Changing a minibinder against a Nocardiaceae carrier domain

The target is a carrier domain-containing protein from Nocardiaceae, and this sequence may be just one domain of it: MVRSSLERAGRLPVDPWALADDDNLFDAGLSSHASVAVLVDLEESAQVEFPDHLLRRSTFSTIATIRDALDHVAALVPASDELAKGVAR

The starting design is a 70-residue minibinder: NPSDFLTPQERRDVEAILRRAQQIIPRIRAALAAVARRGPTRPTNAERADLLAMLAFFQDARAYLQYLLS

This is the structural model for those sequences.
Amino acid sequence: MVRSSLERAGRLPVDPWALADDDNLFDAGLSSHASVAVLVDLEESAQVEFPDHLLRRSTFSTIATIRDALDHVAALVPASDELAKGVAR
Amino acid sequence: NPSDFLTPQERRDVEAILRRAQQIIPRIRAALAAVARRGPTRPTNAERADLLAMLAFFQDARAYLQYLLS
Repeated sequence: MVRSSLERAGRLPVDPWALADDDNLFDAGLSSHASVAVLVDLEESAQVEFPDHLLRRSTFSTIATIRDALDHVAALVPASDELAKGVAR
Repeated sequence: NPSDFLTPQERRDVEAILRRAQQIIPRIRAALAAVARRGPTRPTNAERADLLAMLAFFQDARAYLQYLLS
């Protein structure tokens, strides 16, 4: 999911499938606006919204950090809007 | 005009990305204001520096996205 989003929206000069999980994406050419584009693409693809504490530059520093943030959000929100708002199933 | 070079779908994509950045920036500014109310200490100085770096990051994104739509 993360490499596909980088391919669609990251505007990197290198193939995201050739990057290691811990390669620094900003060093590889990820811009600030492309980071937000990837954020939006991931939020749409996974149907989640990243909470404010994960909206940091460091979240976008590697494929691994993006994946870890996405996994964390997905684990919190399997219908959590319904649960968090007190909406019955 | 940079927006002359966007397809309708590309324009909608840029607008969605810009909207997301515009949502984030005021939340960072509110966090900076809250840190300022606590006053300068070693922990709050580090937190303030981090929030300023976050703000600059998203402001740079917003400026570019606004340019694309101009």

The site on the target includes hydrophobic residues (F26, V36, A37, L39, V40, L55, F60), acidic ones (E43, E49, D52), basic ones (R56, R57) and the polar pair S32 and H33. Most lie in helices, while E49, F50, L55 and R56 lie in loops. Two binder helices face this surface.

All structures and outcomes here are computed, and none is measured in an experiment. Each step is compared with the baseline, the best design so far.

Step 1 is R27K/A61V. In the binder's first helix, R27 forms a salt bridge with target D52. In its second, A61 sits against target S32 and H33. Given these changes, the model expects greatly diminished binding. It cannot place the binder reliably, so no contacts show which change is responsible.

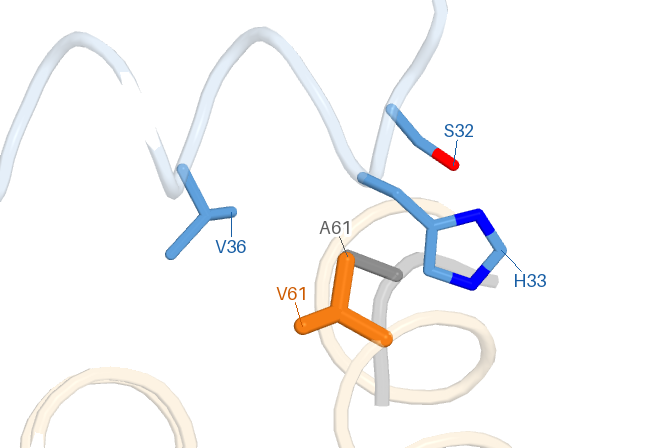
A61V near target S32, H33 and V36, with the old side chain gray, the new one orange and target residues blue. Dashes in these pictures mark polar contacts in a single prediction; the text goes by what most predictions agree on, which may be fewer bonds.

Step 2 is D60R, at a second-helix aspartate that only grazes target S32. This binder is predicted to bind more weakly than the baseline. The new arginine lies near target R57, so repulsion between positive charges is a plausible cause.

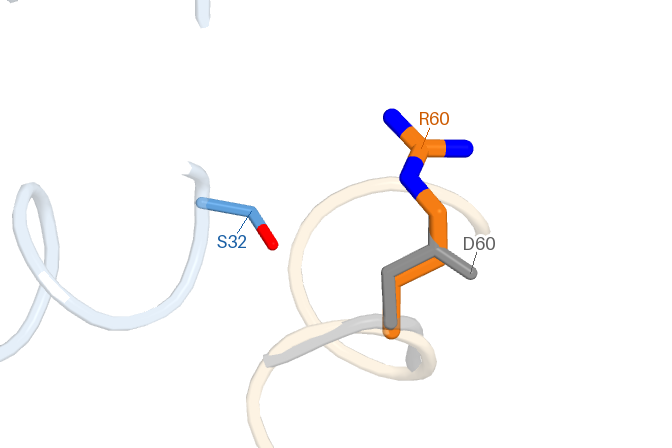
D60R beside target S32.

Step 3 is D50E/D60L. Binder D50, also in the second helix, pairs with target R56, while D60 skims target S32. The modelled complex is likely about as tight as the baseline's. E50 loses the salt bridge, though binder R27 gains one with target E49. Leucine's apparent acceptability at position 60 suggests that step 2 suffers more from adding a positive charge than from removing an acid.

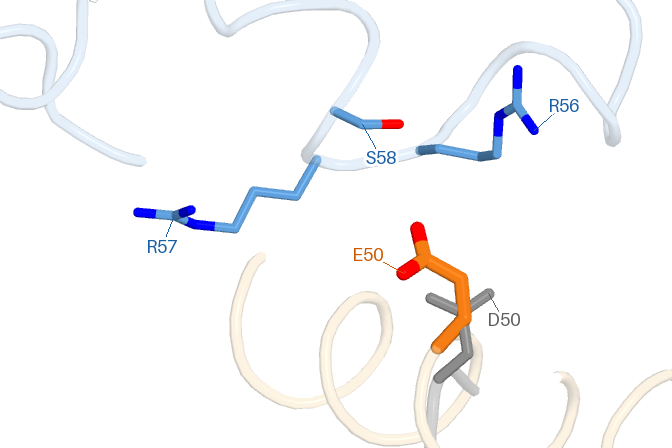
D50E near target R56, R57 and S58.

Step 4 is R20K/R27Y. In the first helix, R20 rests on target V36 and V40, pairs with E43 and E49, and hydrogen-bonds to the F50 backbone. Binder R27 pairs with target D52. This variant underperforms the baseline in predicted binding. K20 keeps hydrophobic contacts and the E43 bridge but loses the other polar links, and Y27 touches D52 without a charge to offer. Either loss could contribute.

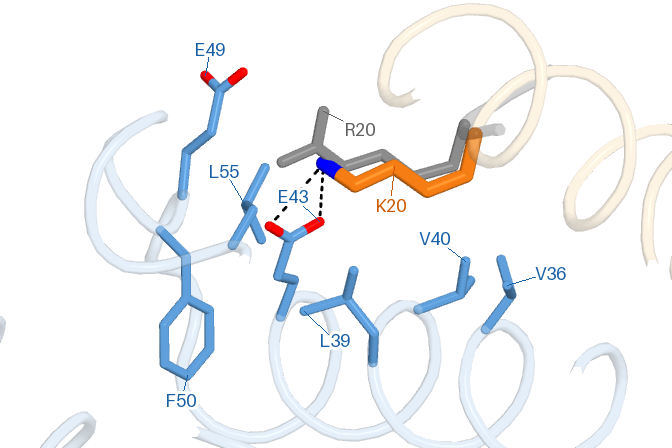
R20K among target V36, V40, E43, E49 and F50.

Step 5 is I17F/R20H. First-helix I17 lies on target V36, A37 and V40, beside R20 and its salt bridges. The resulting binder is expected to stick far worse than the baseline. No dependable pose emerges, though histidine plausibly lacks arginine's reach and charge, and phenylalanine may crowd the surface.

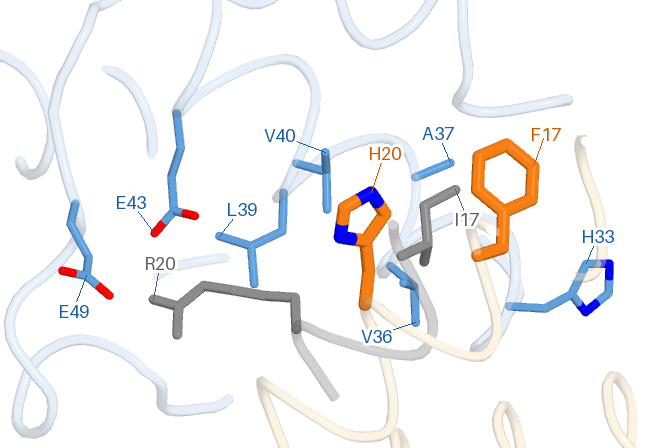
I17F/R20H facing target V36, A37, V40, E43 and E49.

Step 6 is F58Y, at a second-helix ring that contacts target V36 and L55. With this change, the model expects greatly improved binding, and the variant becomes the baseline. Tyrosine keeps both contacts and hydrogen-bonds to the L55 backbone. Binder M54 also reaches target L55, and binder F57 reaches target F60. In this setting, the hydroxyl may help seat the helix.

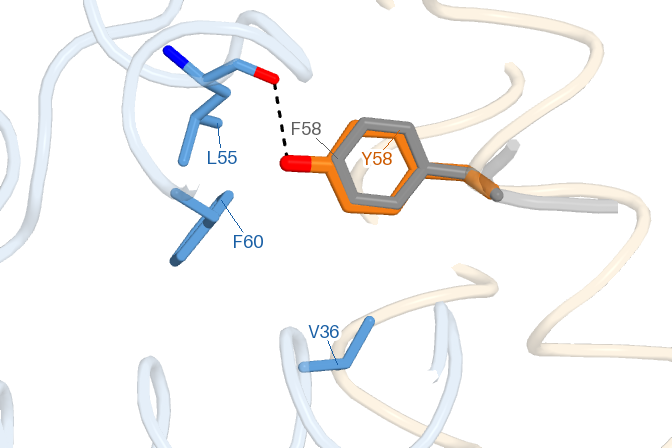
F58Y against target V36, L55 and F60.

Step 7 is F57I/Y58R. Binder F57 nestles among target F26, S32, S35, R57 and F60, while Y58 covers target V36 and L55. This binder is computed to bind far more weakly than the baseline. Its placement is uncertain, but exchanging two rings for a smaller side chain and a charged one probably spoils hydrophobic packing.

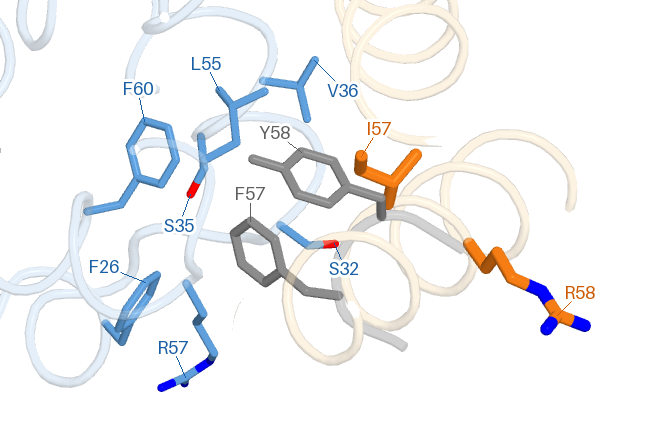
F57I/Y58R laid onto the earlier design's pose, near target F26, V36, L55 and F60.

Step 8 is Q66K, at a second-helix position with no lasting target contact. The predicted complex is about as tight as the baseline's. Lysine makes no steady contact either, which probably explains the indifference.

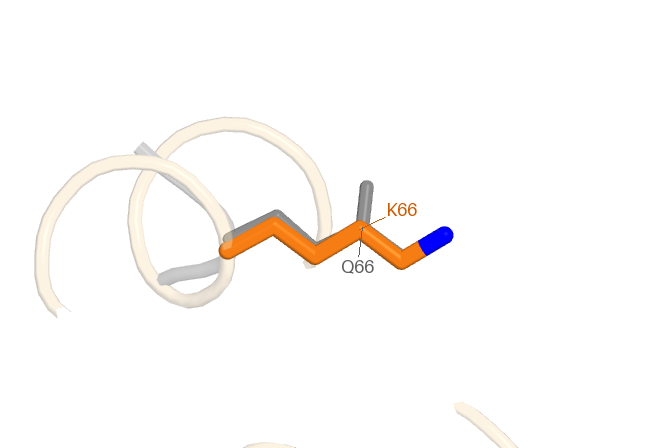
Q66K, with no target residue near enough to draw.

Step 9 is I17S/M54R. Binder I17 touches target V36 and A37, and second-helix M54 touches target L55 and R56. This variant outperforms the baseline in predicted binding, so both changes carry forward. S17 makes only light contact. R54 hydrogen-bonds to the target D52 backbone and lies against R56 despite their shared charge. That bond may outweigh the repulsion, but neither change is tested alone.

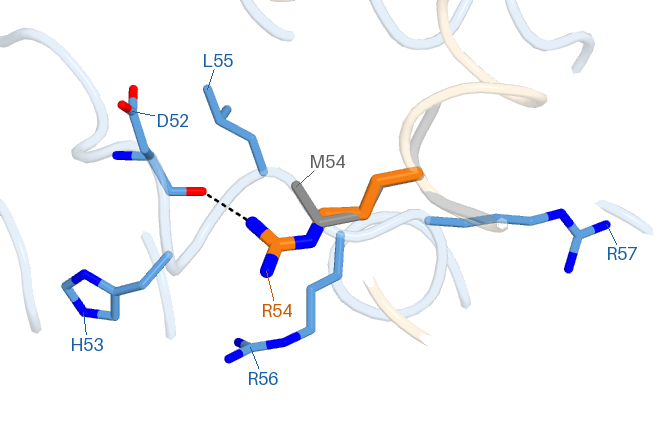
M54R near target D52, L55 and R56.

Step 10 is A21Y/R54Y. First-helix A21 just brushes target V36, and R54 holds the target D52 backbone. The binder bearing both tyrosines is expected to stick far worse than the baseline. Without a trustworthy pose, crowding at position 21 and loss of the hydrogen bond remain guesses.

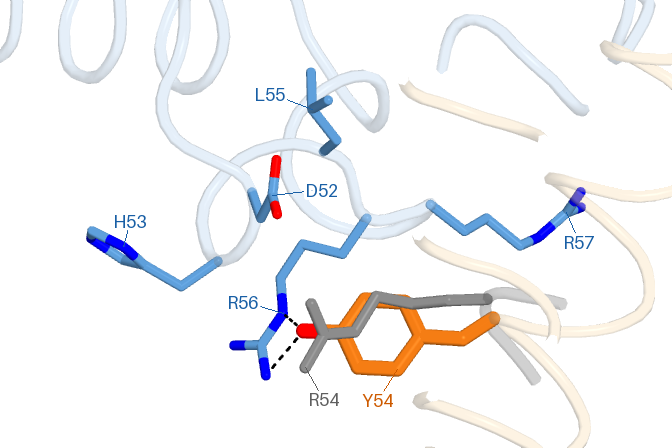
R54Y near target D52, L55 and R56.

Step 11 is P43R/Y64G, both in the second helix. P43 has no regular target partner, and Y64 leans on target H33. Given this pair, the model expects improved binding, and both join the baseline. R43 makes no steady contact and G64 scarcely reaches H33, so local contacts do not explain the gain. The helix may settle differently: binder R54 adds a hydrogen bond to the target L55 backbone, while Y58 shifts its own to the target R56 backbone.

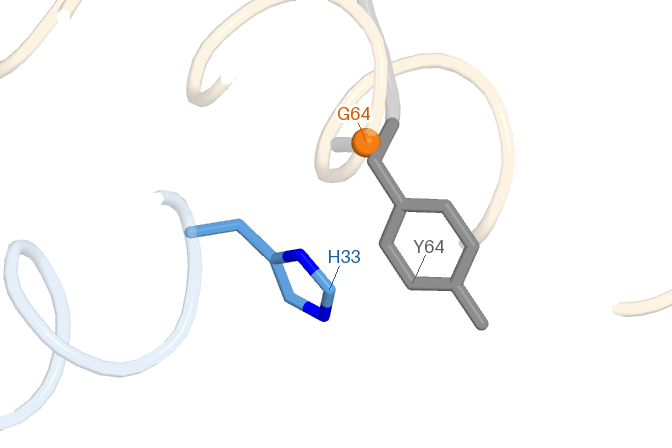
Y64G beside target H33.

Step 12 is D50N/Y58G. Binder D50 pairs with target R56, and Y58 bonds to that residue's backbone while covering target V36 and L55. This binder is predicted to bind more weakly than the baseline. Neither replacement keeps a steady contact. Since step 3 tolerates losing the D50 bridge, the missing ring is the likelier cause.

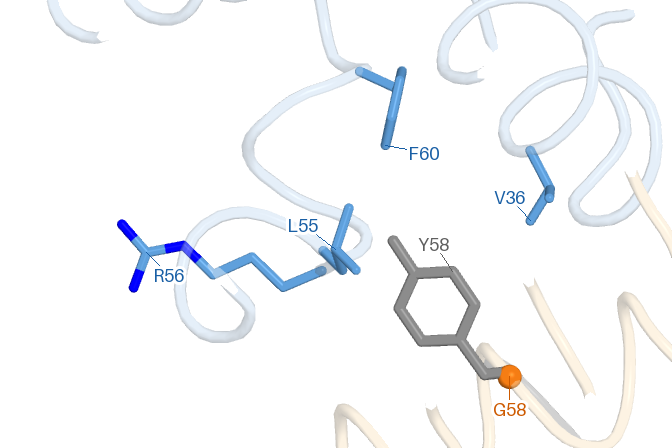
Y58G facing target V36, L55, R56 and F60.

Step 13 is R20Y/I24M. Binder R20 now lies across target V36, L39 and V40 and pairs with E43, while first-helix I24 touches target L55. The modelled complex is likely far looser than the baseline's. Both replacements keep those hydrophobic contacts, but the E43 bridge disappears, as does binder R27's bridge to target E49. Packing alone seems a poor substitute for charge pairing here.

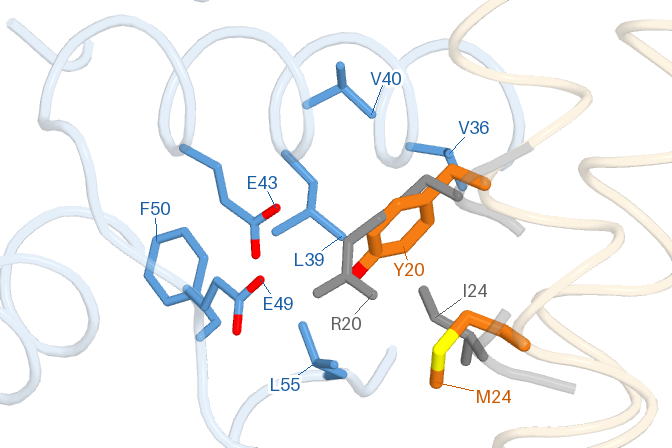
R20Y/I24M among target V36, L39, V40, E43 and L55.

Step 14 is A21E/R27D. Binder A21 lightly touches target V36, and R27 bridges target E49 and D52. This variant falls far short of the baseline in predicted binding. The model finds no convincing arrangement, plausibly because the added acids are repelled by the target's acidic patch.

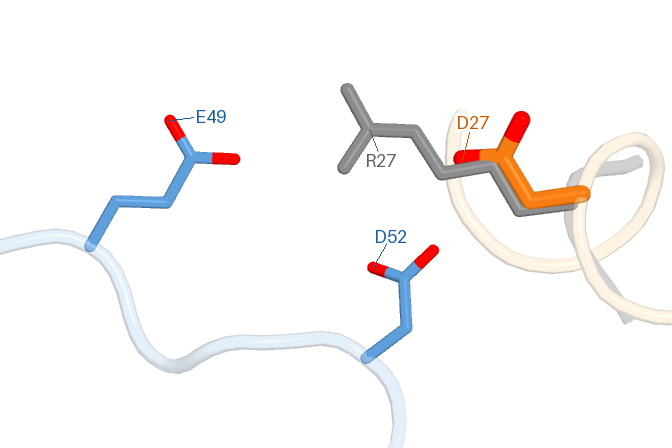
R27D laid onto the earlier design's pose, near target E49 and D52.

Step 15 is R27H/F57N. Binder R27 holds those same two acids, and F57 contacts target F26, S32 and R57. The resulting binder is expected to stick far worse than the baseline. There is no reliable pose to inspect, but lost charge pairing and lost aromatic packing could both matter.

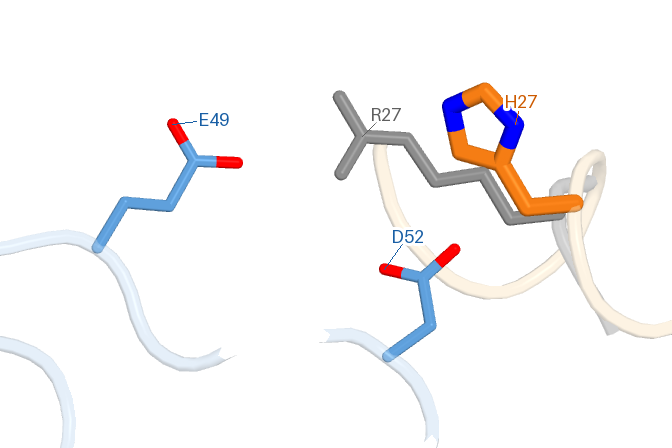
R27H laid onto the earlier design's pose, near target E49 and D52.

Step 16 is N45V/Y58F. Second-helix N45 has no stable target contact, while Y58 meets target V36, L55 and the R56 backbone. Given these changes, the model expects essentially unaltered binding, and the baseline stays. F58 keeps the packing without the hydrogen bond. Unless V45 compensates, the hydroxyl seems to matter less here than in step 6, so its value may depend on its neighbours.

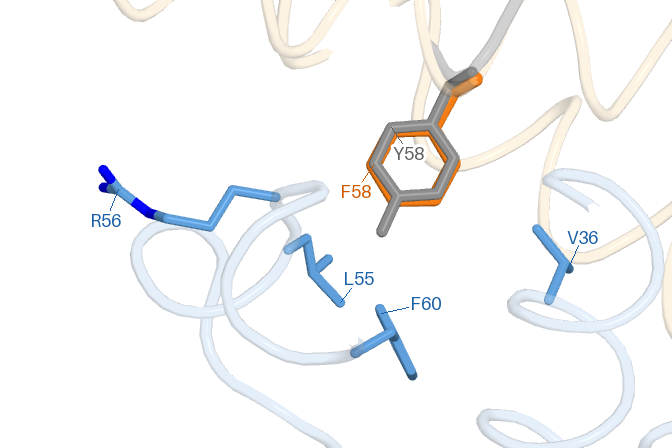
Y58F against target V36, L55, R56 and F60.

The best design carries I17S/P43R/M54R/F58Y/Y64G and is predicted to bind far better than the start: NPSDFLTPQERRDVEASLRRAQQIIPRIRAALAAVARRGPTRRTNAERADLLARLAFYQDARAGLQYLLS

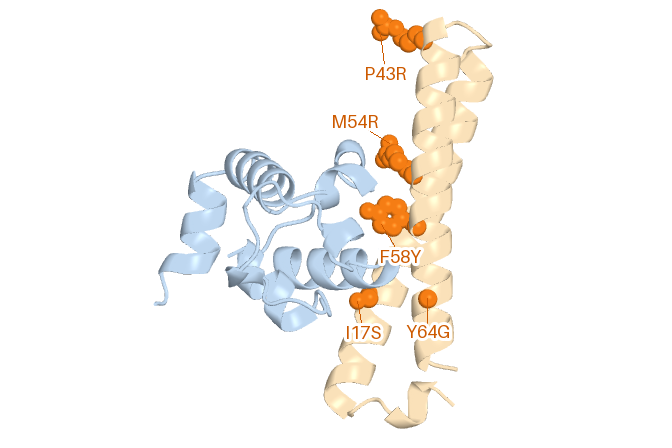
The whole final complex, with the target pale blue, the binder pale orange and side chains that differ from the start as orange spheres.

On the binder's first helix, the predictions favor arginines at 20 and 27, facing target E43, E49 and D52, with hydrophobic I24 against target L55. On the second, they favor aromatic rings at 57 and 58, over target F26, V36 and L55. Tyrosine at 58 does far better than phenylalanine in one setting and about equally in another. Arginine at 54 supplies hydrogen bonds to the target backbone, and small A61 fits against target S32 and H33.

Binder positions 17 and 64 can be small, while 43, 45 and 66 make no steady contact and accept the changes tried. The predictions disfavor arginine at 60, replacing R20 or R27, and removing the rings at 57 or 58. Larger side chains at 21 and 61 also deserve caution. Most of these warnings come from paired changes, so they are firmer for each pair than for either residue alone.